# Designing a minibinder against Coxiella TsaE

How can a small helical protein grip a surface that mixes charged side chains, exposed backbone and scattered nonpolar patches? Polar groups give up water when buried and need new partners, while nonpolar surfaces need a close fit. This is the problem posed by our site on TsaE, a tRNA threonylcarbamoyladenosine biosynthesis protein from Coxiella. Every structure and binding effect described here is predicted rather than measured.

Target sequence: MKMAKHITSPRDMERLGAVLAQRCYPGSVIYLQGELGSGKTTLARGLIRALGYVGHVKSPSYTLIESYPVTNGVVHHLDLYRLKNSHELKALGLHDYLTDQSILLVEWPEIAVHQLPKPHVRCMIEYLNSHHRQVSIEITEAGIA

Starting binder: MSMTAREFREIYEDFLGNPRRPPSRREWRELRRDLREYLREESGNPSDEFDRIFDEVMDEAERDLERARRARQ

Here is the predicted structure of the unmutated complex.
Amino acid sequence: MKMAKHITSPRDMERLGAVLAQRCYPGSVIYLQGELGSGKTTLARGLIRALGYVGHVKSPSYTLIESYPVTNGVVHHLDLYRLKNSHELKALGLHDYLTDQSILLVEWPEIAVHQLPKPHVRCMIEYLNSHHRQVSIEITEAGIA
Amino acid sequence: MSMTAREFREIYEDFLGNPRRPPSRREWRELRRDLREYLREESGNPSDEFDRIFDEVMDEAERDLERARRARQ
Repeated sequence: MKMAKHITSPRDMERLGAVLAQRCYPGSVIYLQGELGSGKTTLARGLIRALGYVGHVKSPSYTLIESYPVTNGVVHHLDLYRLKNSHELKALGLHDYLTDQSILLVEWPEIAVHQLPKPHVRCMIEYLNSHHRQVSIEITEAGIA
Repeated sequence: MSMTAREFREIYEDFLGNPRRPPSRREWRELRRDLREYLREESGNPSDEFDRIFDEVMDEAERDLERARRARQ
């Protein structure tokens, strides 16, 4: 399934995240791709909150990963922007985060695509102007089985 | 539980925009308005404290944008 959305404000981006949460289930992998300042973490915040997390959501750019308890499991939010090398991601022990009770949400996945599982949802965020975005969304039917 | 100026910057920088095409003055005013509405709900700060910190952070960002516009001329 493929779709595109025109986003006109930070609030719209957060709402898109909330809509996408309806397509997420434990075991899902979500990629968020886009340039700096494109709204990836704002979308992530909407998604994480819609899954039941209460609190502030910030980019884990320095910690590499932040984990959020949600209604039916946990969301592991990764930001690979500052990843120095492949050893850093391997030392994280990514396999420990890939469970049937977890959702993996990855910003900047292209930096380490070979070390990541394939996505069930891929969002590609493009600038249209200073604060408008186009979000292209690809959803794989992996959860049907 | 007050949100600091650093935390405000962290959130708004996620929606900062394309560095190659800085906003026009009109676009900046619209973005600043939308960010104020969004961040007010996110911050949880008392209204007067929120407005002071928000304006301080956005005024700094606006000065940086004006500096960048002049450098491109």

Mutations always belong to the binder, and target residues are identified as such. Each variant is built from and compared with the working design, the best so far.

## F15W/W28F/E42F

In the first helix, F15 lies against target S9, P10, M13, G39 and R133. In the second, W28 makes no lasting contact, and E42 pairs with target R49 but sits near the like-charged target E14. Does predicted binding go up, go down or stay flat?

Result: Up, and this becomes the working design. W15 keeps the old contacts and adds a hydrogen bond to target T42, F42 rests against target R49, and F28 stays off the interface. Fuller packing and relief of charge repulsion may both contribute.

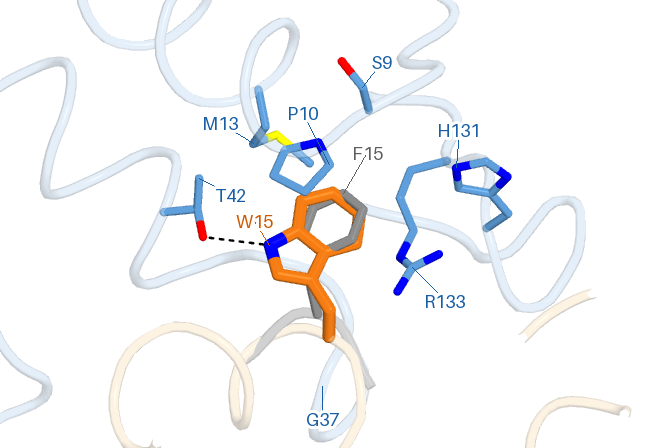
F15W beside target P10, M13 and T42, with the old side chain gray, the new one orange and target residues blue. Here and below, any dashes link polar atoms that lie close in one sampled model; only those that persist from model to model count as bonds in the text.

## I11T/W15D/F42E

I11 touches target R45, W15 nestles by target P10 and M13, and F42 meets target R49. True or false: this variant is predicted to bind less tightly?

Result: True, by a wide margin. No reliable complex emerges. Aspartate probably cannot replace the large ring, and E42 could bring back the repulsion.

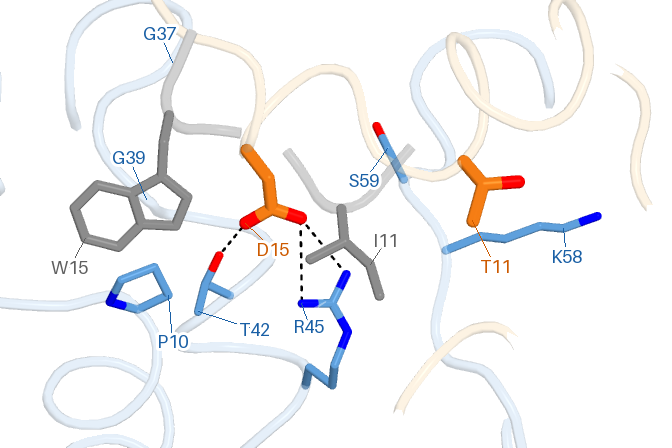
W15D and I11T near target P10, T42 and R45.

## R21E/E30S/Y38W

Loop residue R21 forms a salt bridge with target E35, and E30 grazes target H131. Y38 covers target P10 and R11 and hydrogen-bonds to target E14 and R45. Would this swap improve predicted binding?

Result: No, it is a major setback, leaving the placement uncertain. Reversing the charge at 21 and losing the tyrosine hydroxyl are both plausible causes.

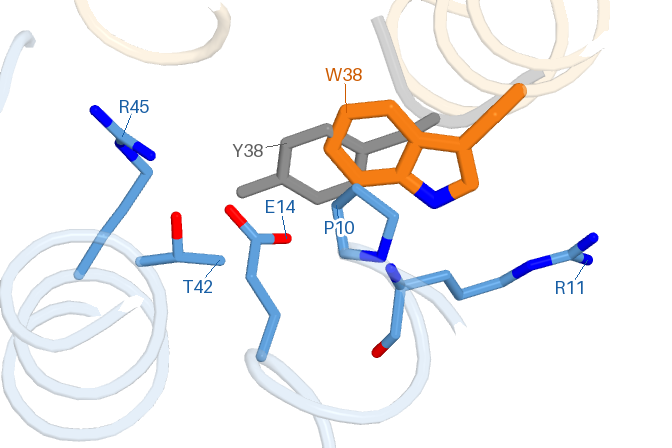
Y38W among target P10, R11, E14 and R45.

## N18A/E41Y/F42N

Loop residue N18 hydrogen-bonds to target E35 and the target L36 backbone. E41 pairs with target R11, and F42 touches target R49. Is predicted binding better, worse or the same?

Result: Much worse, without a dependable binding geometry. Alanine has no hydrogen-bonding side chain and tyrosine has no charge, so lost polar pairings may be responsible.

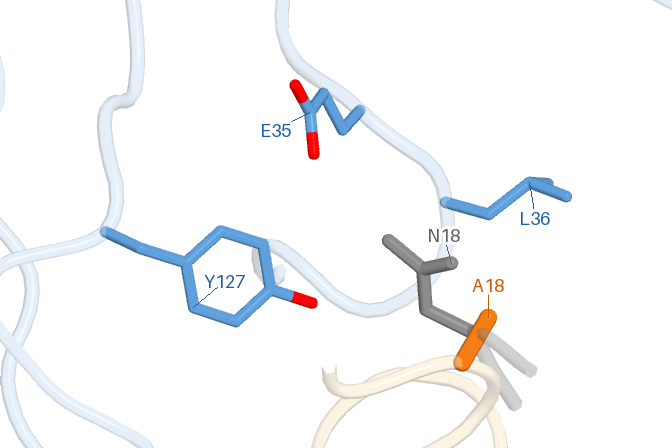
N18A beside target E35, L36 and Y127.

## E7N/D14L/L31Q

E7 touches target H56, and L31 meets target P10 and H131. D14 hydrogen-bonds to target G39, T41 and T42, largely through their backbone. What verdict describes the predicted effect?

Result: Decline, and a steep one. The binder sits differently, with N7 brushing target E35, L14 brushing target N129 and Q31 disengaged. Leucine's inability to accept side-chain hydrogen bonds may help dislodge it.

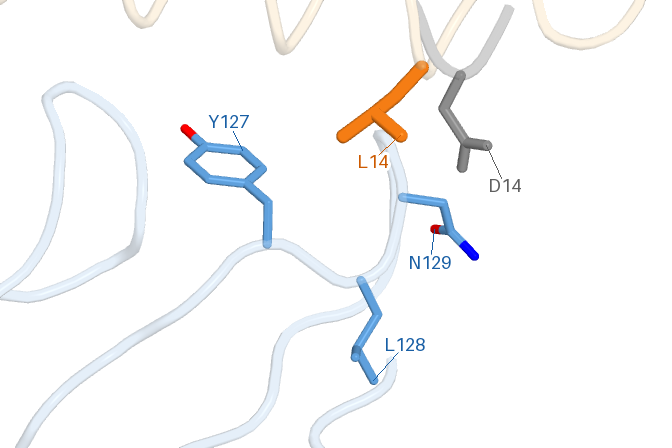
D14L near target Y127 and N129, with the old binder overlaid on the new pose.

## E30F/E37R/F42I

E30 skims target H131, E37 forms a salt bridge with target R11, and F42 leans on target R49. Is the variant a stronger or weaker predicted binder?

Result: A far weaker one. F30 settles against target H131, but R37 and I42 lose contact. Arginine is probably repelled by target R11, and isoleucine may lack the ring's reach.

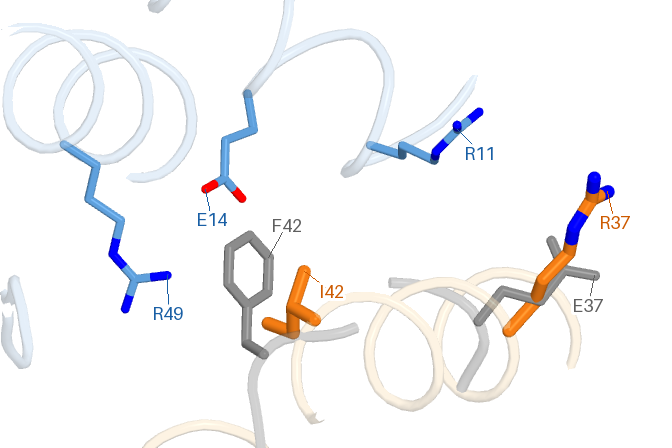
F42I and E37R near target R11, E14 and R49.

## D14S/W15I/D34Q

D14 bonds to target T41 and T42, W15 contacts target P10 and M13, and D34 hydrogen-bonds to target H131. Does predicted binding rise, fall or hold?

Result: It falls sharply, and the arrangement is unresolved. The smaller side chains at 14 and 15 may leave polar partners unsatisfied and space unfilled.

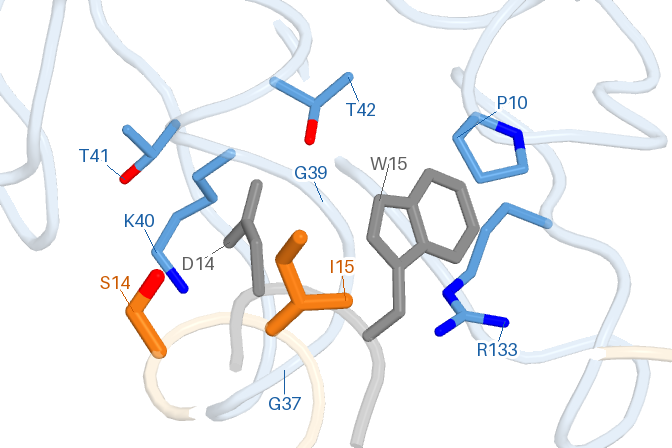
W15I and D14S near target P10, T41 and T42, with the variant overlaid on the earlier pose.

## D14E/W15D/N18L

D14 and W15 both hydrogen-bond to target T42, and N18 to target E35 and L36. True or false: the modelled grip loosens?

Result: True, greatly, with no trustworthy fit. Although D14E preserves charge, the other mutations remove a ring and an amide, which could be enough to explain the loss.

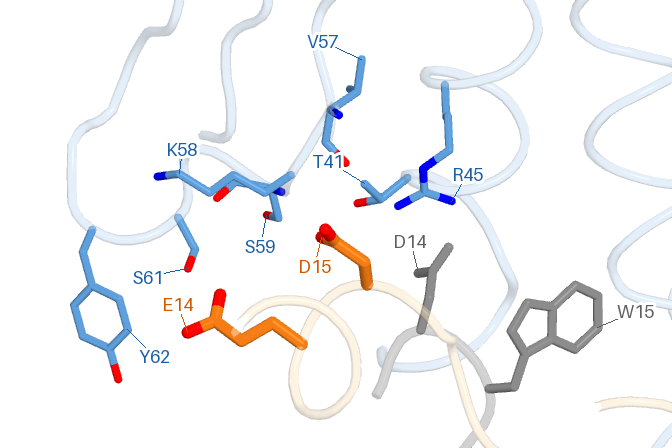
W15D and D14E near target T41, R45 and K58, with the variant overlaid on the earlier pose.

## E7Q/D14E/D34G

E7 rests on target H56, D14 bonds to target G39, T41 and T42, and D34 meets target S9 and H131. Would adopting this variant help predicted binding?

Result: No, it hurts badly, and docking is uncertain. Glutamate may be too long for position 14, while glycine removes a contact and could destabilize the second helix.

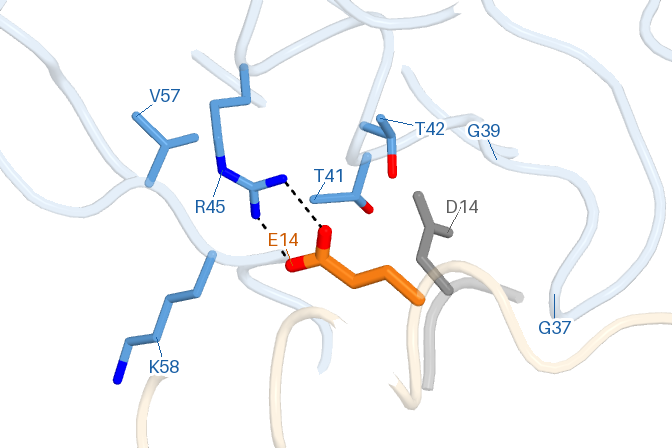
D14E beside target G39, T41 and T42.

## S2R/L31A/D51N

S2, near the binder's N terminus, and D51, in its third helix, have no lasting target contacts. L31 lies against target P10 and H131. Is predicted binding better, worse or unchanged?

Result: Much better, and this becomes the working design. A31 touches only target H131, while R2 and N51 stay clear. W15 gains packing and a hydrogen bond with target H131, D14 gains a salt bridge with target R45, and both lose hydrogen bonding to target T42. Alanine may make room for this rearrangement, though the distant mutations could also contribute.

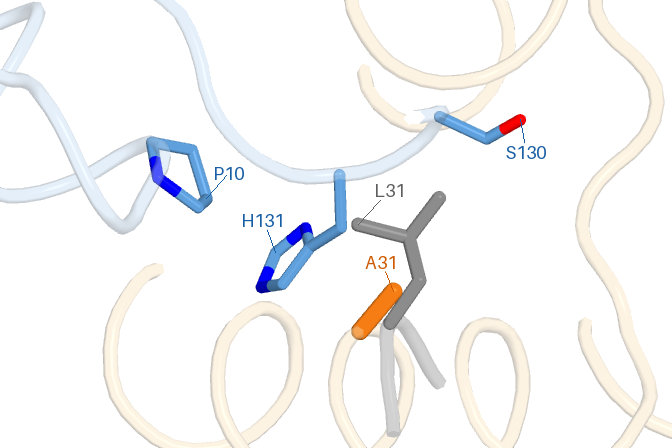
L31A beside target P10, S130 and H131.

## D14Q/W15Y/L16S

D14 pairs with target R45, W15 hydrogen-bonds to target H131, and L16 grazes target G37 and S130. What is the predicted consequence?

Result: Decline, a large one, with no convincing complex. Glutamine cannot form the salt bridge, and tyrosine probably cannot reproduce tryptophan's fit.

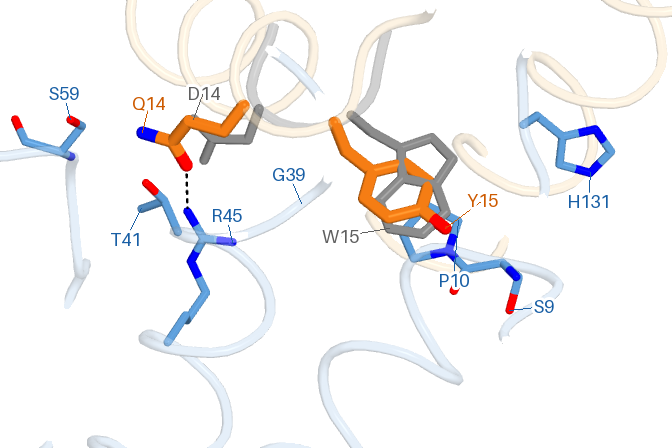
W15Y and D14Q near target P10, R45 and H131.

## I11Y/N18K/P22N

I11 touches target R45. In the loop, N18 hydrogen-bonds to target E35, L36 and Y127, and P22's backbone to target S130. Is modelled binding stronger or weaker?

Result: Much weaker. Y11 retains its contact, but K18 disengages, N22 only skims target S130, and R21 loses its salt bridge. The loop seems to depend on a particular shape.

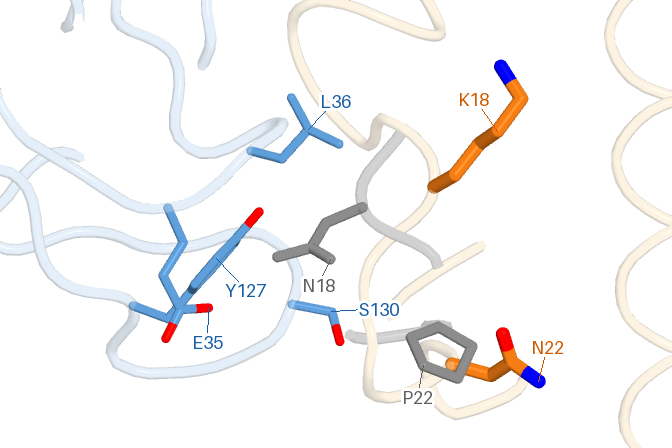
N18K and P22N near target E35, Y127 and S130.

## L35N/Y38F/F42N

Along the second helix, L35 meets target P10, Y38 bonds to target E14 and R45, and F42 covers target R45 and R49. Up, down or flat for predicted binding?

Result: Far down, with the orientation in doubt. Losing a hydroxyl and two nonpolar side chains likely undermines this helix face.

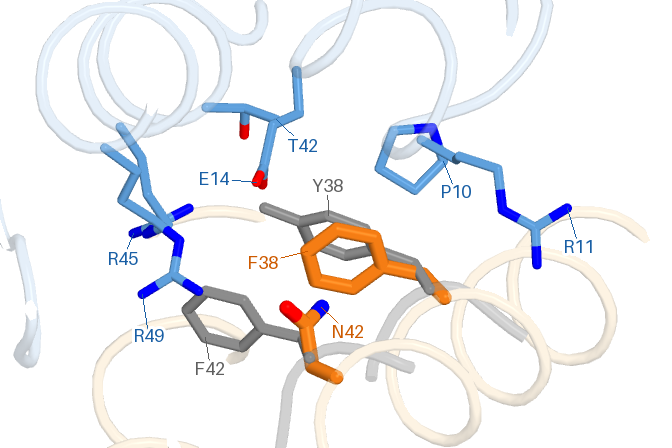
Y38F and F42N near target E14, R45 and R49, with the variant overlaid on the earlier pose.

## N18F/R21M/E41Q

N18 and R21 both engage target E35 and Y127, while E41 pairs with target R11. True or false: predicted affinity drops?

Result: True, considerably. F18 loses contact, M21 lies against target Y127 and S130, and Q41 still touches target R11. Such packing apparently cannot replace the hydrogen bonds and salt bridges.

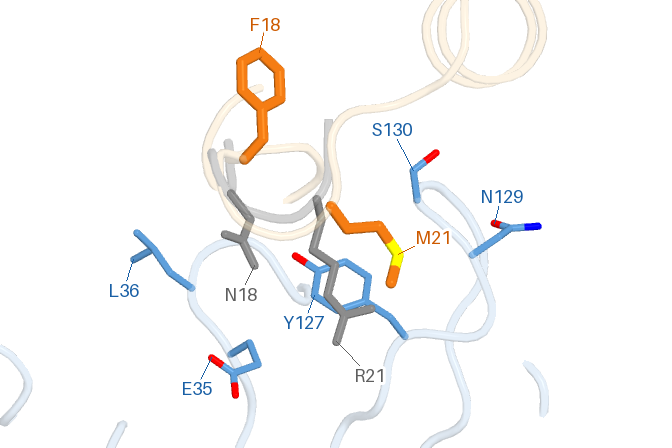
R21M and N18F near target E35, L36 and Y127.

## W15A/F28W/A31K

W15 and A31 both touch target H131, and F28 makes no lasting contact. Would this exchange improve the modelled interaction?

Result: No, it is a severe setback, with no credible placement. Removing the ring probably leaves a cavity, and lysine may crowd target H131.

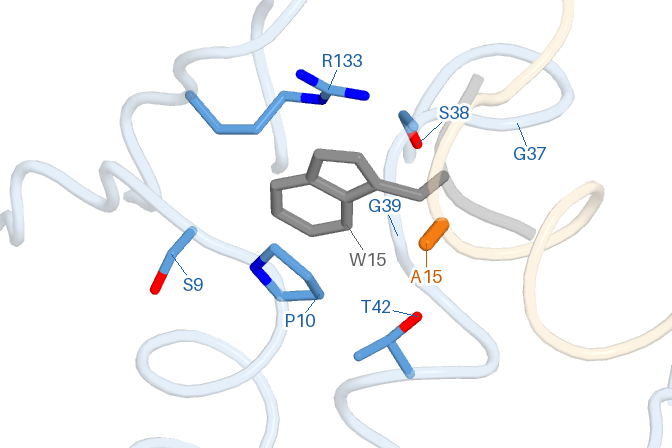
W15A near target P10, G39 and R133, with the variant overlaid on the earlier pose.

## M1F/N18R/A31K

M1 rests on target G55 and H56, N18 bonds to target E35, L36 and Y127, and A31 meets target H131. Better, worse or the same in the prediction?

Result: Far worse, and the geometry is unreliable. Arginine could in principle pair with target E35, but long side chains may fit poorly at 18 and 31.

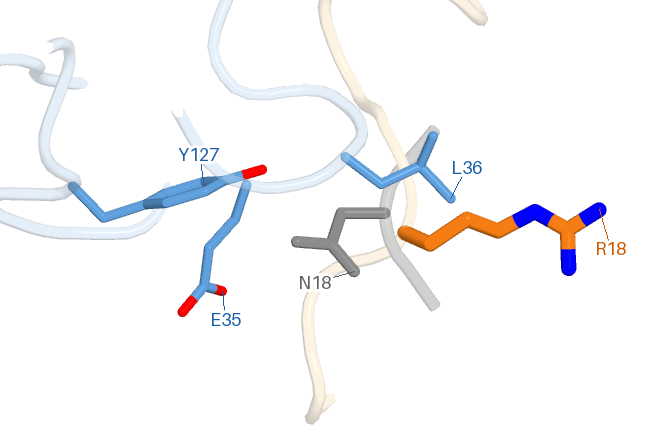
N18R beside target E35, L36 and Y127.

## D14W/W15T/E27S

D14 pairs with target R45, W15 spans target P10 to H131, and E27 hydrogen-bonds to target S130. Which word sums up the computed effect?

Result: Decline, a deep one, with no clear binding mode. Shifting the ring to 14 probably puts bulk in a polar spot while emptying the space at 15.

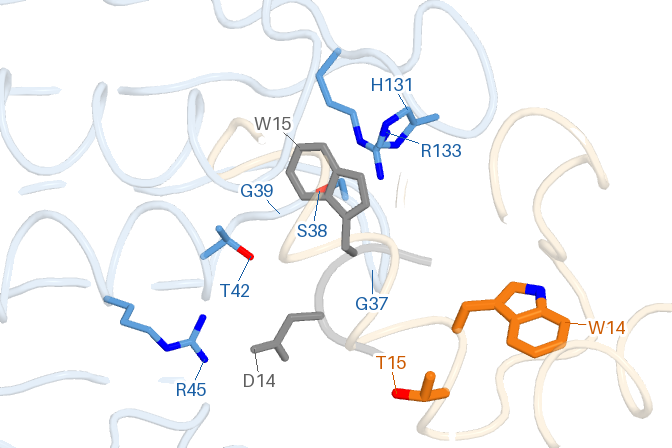
W15T and D14W near target G39, R45 and H131.

## E10M/N18Q/L35W

E10 brushes target K58, N18 bonds to target E35, L36 and Y127, and L35 touches target P10. Should we expect a stronger binder or a weaker one?

Result: A much weaker one is predicted, its position uncertain. Glutamine may overshoot asparagine's partners, or tryptophan may crowd target P10.

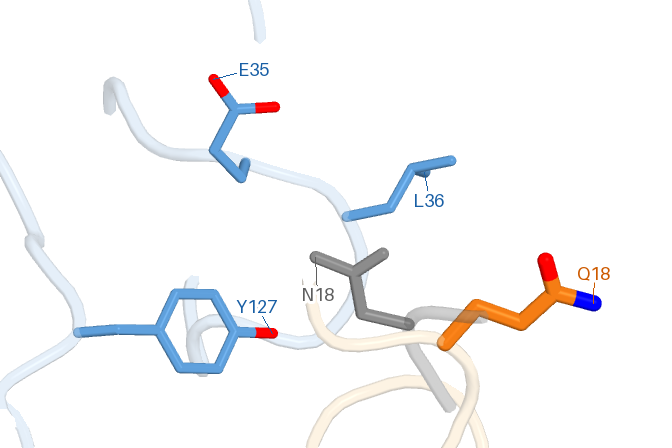
N18Q beside target E35, L36 and Y127.

## E10Q/L16F/E37D

E10 grazes target K58, L16 skims target G37 and S130, and E37 pairs with target R11. Does predicted binding climb, drop or stay level?

Result: It drops heavily, without a well-defined complex. Aspartate may fall short of target R11, but the earlier contacts do not readily explain so large a loss.

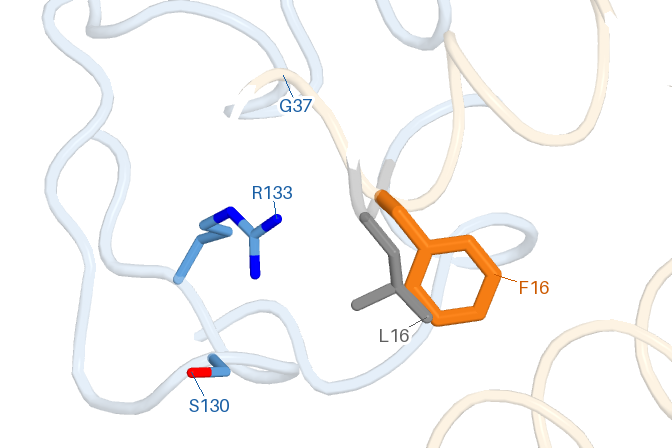
L16F near target G37, S130 and R133, with the variant overlaid on the earlier pose.

## What this target wants

The best design combines F15W/W28F/E42F with S2R/L31A/D51N. It is predicted to bind far better than the starting binder, through a confidently modelled interface.

Final binder: MRMTAREFREIYEDWLGNPRRPPSRREFREARRDLREYLREFSGNPSDEFNRIFDEVMDEAERDLERARRARQ

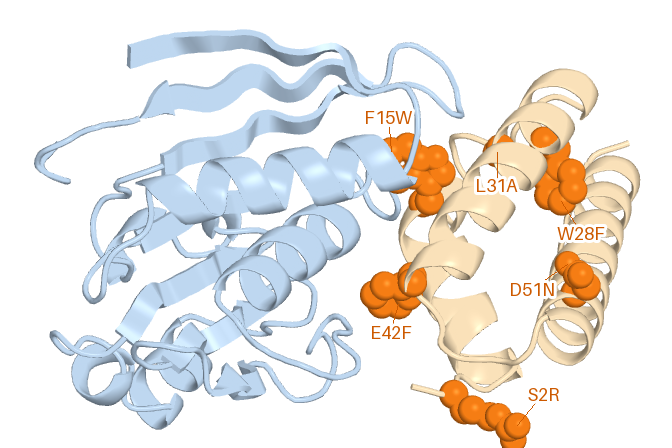
The final complex, with the target pale blue, the binder pale orange and side chains that differ from the start as orange spheres.

Because mutations came in groups, each position's preference is an inference. The predictions favor tryptophan at 15, spread across target P10, M13 and H131, with a small residue at 31. Beside the tryptophan, they favor aspartate at 14, facing target T41 and R45. In the loop, the compact amide of N18 and the positive charge of R21 suit target E35 and Y127.

Along the second helix, the predictions favor polar partners for target S130 and H131 at 27 and 34, leucine at 35 against target P10, and glutamates at 37 and 41 for target R11. Tyrosine at 38 supplies both a ring and a hydroxyl, and phenylalanine at 42 covers target R45 and R49.

They argue against shrinking the ring at 15, placing a long side chain at 31, or removing the charges that face target R11 and E35. Even conservative substitutions at 14, 18 and 38 appear only in variants predicted to bind far worse, so side-chain length and shape deserve as much care as chemical class.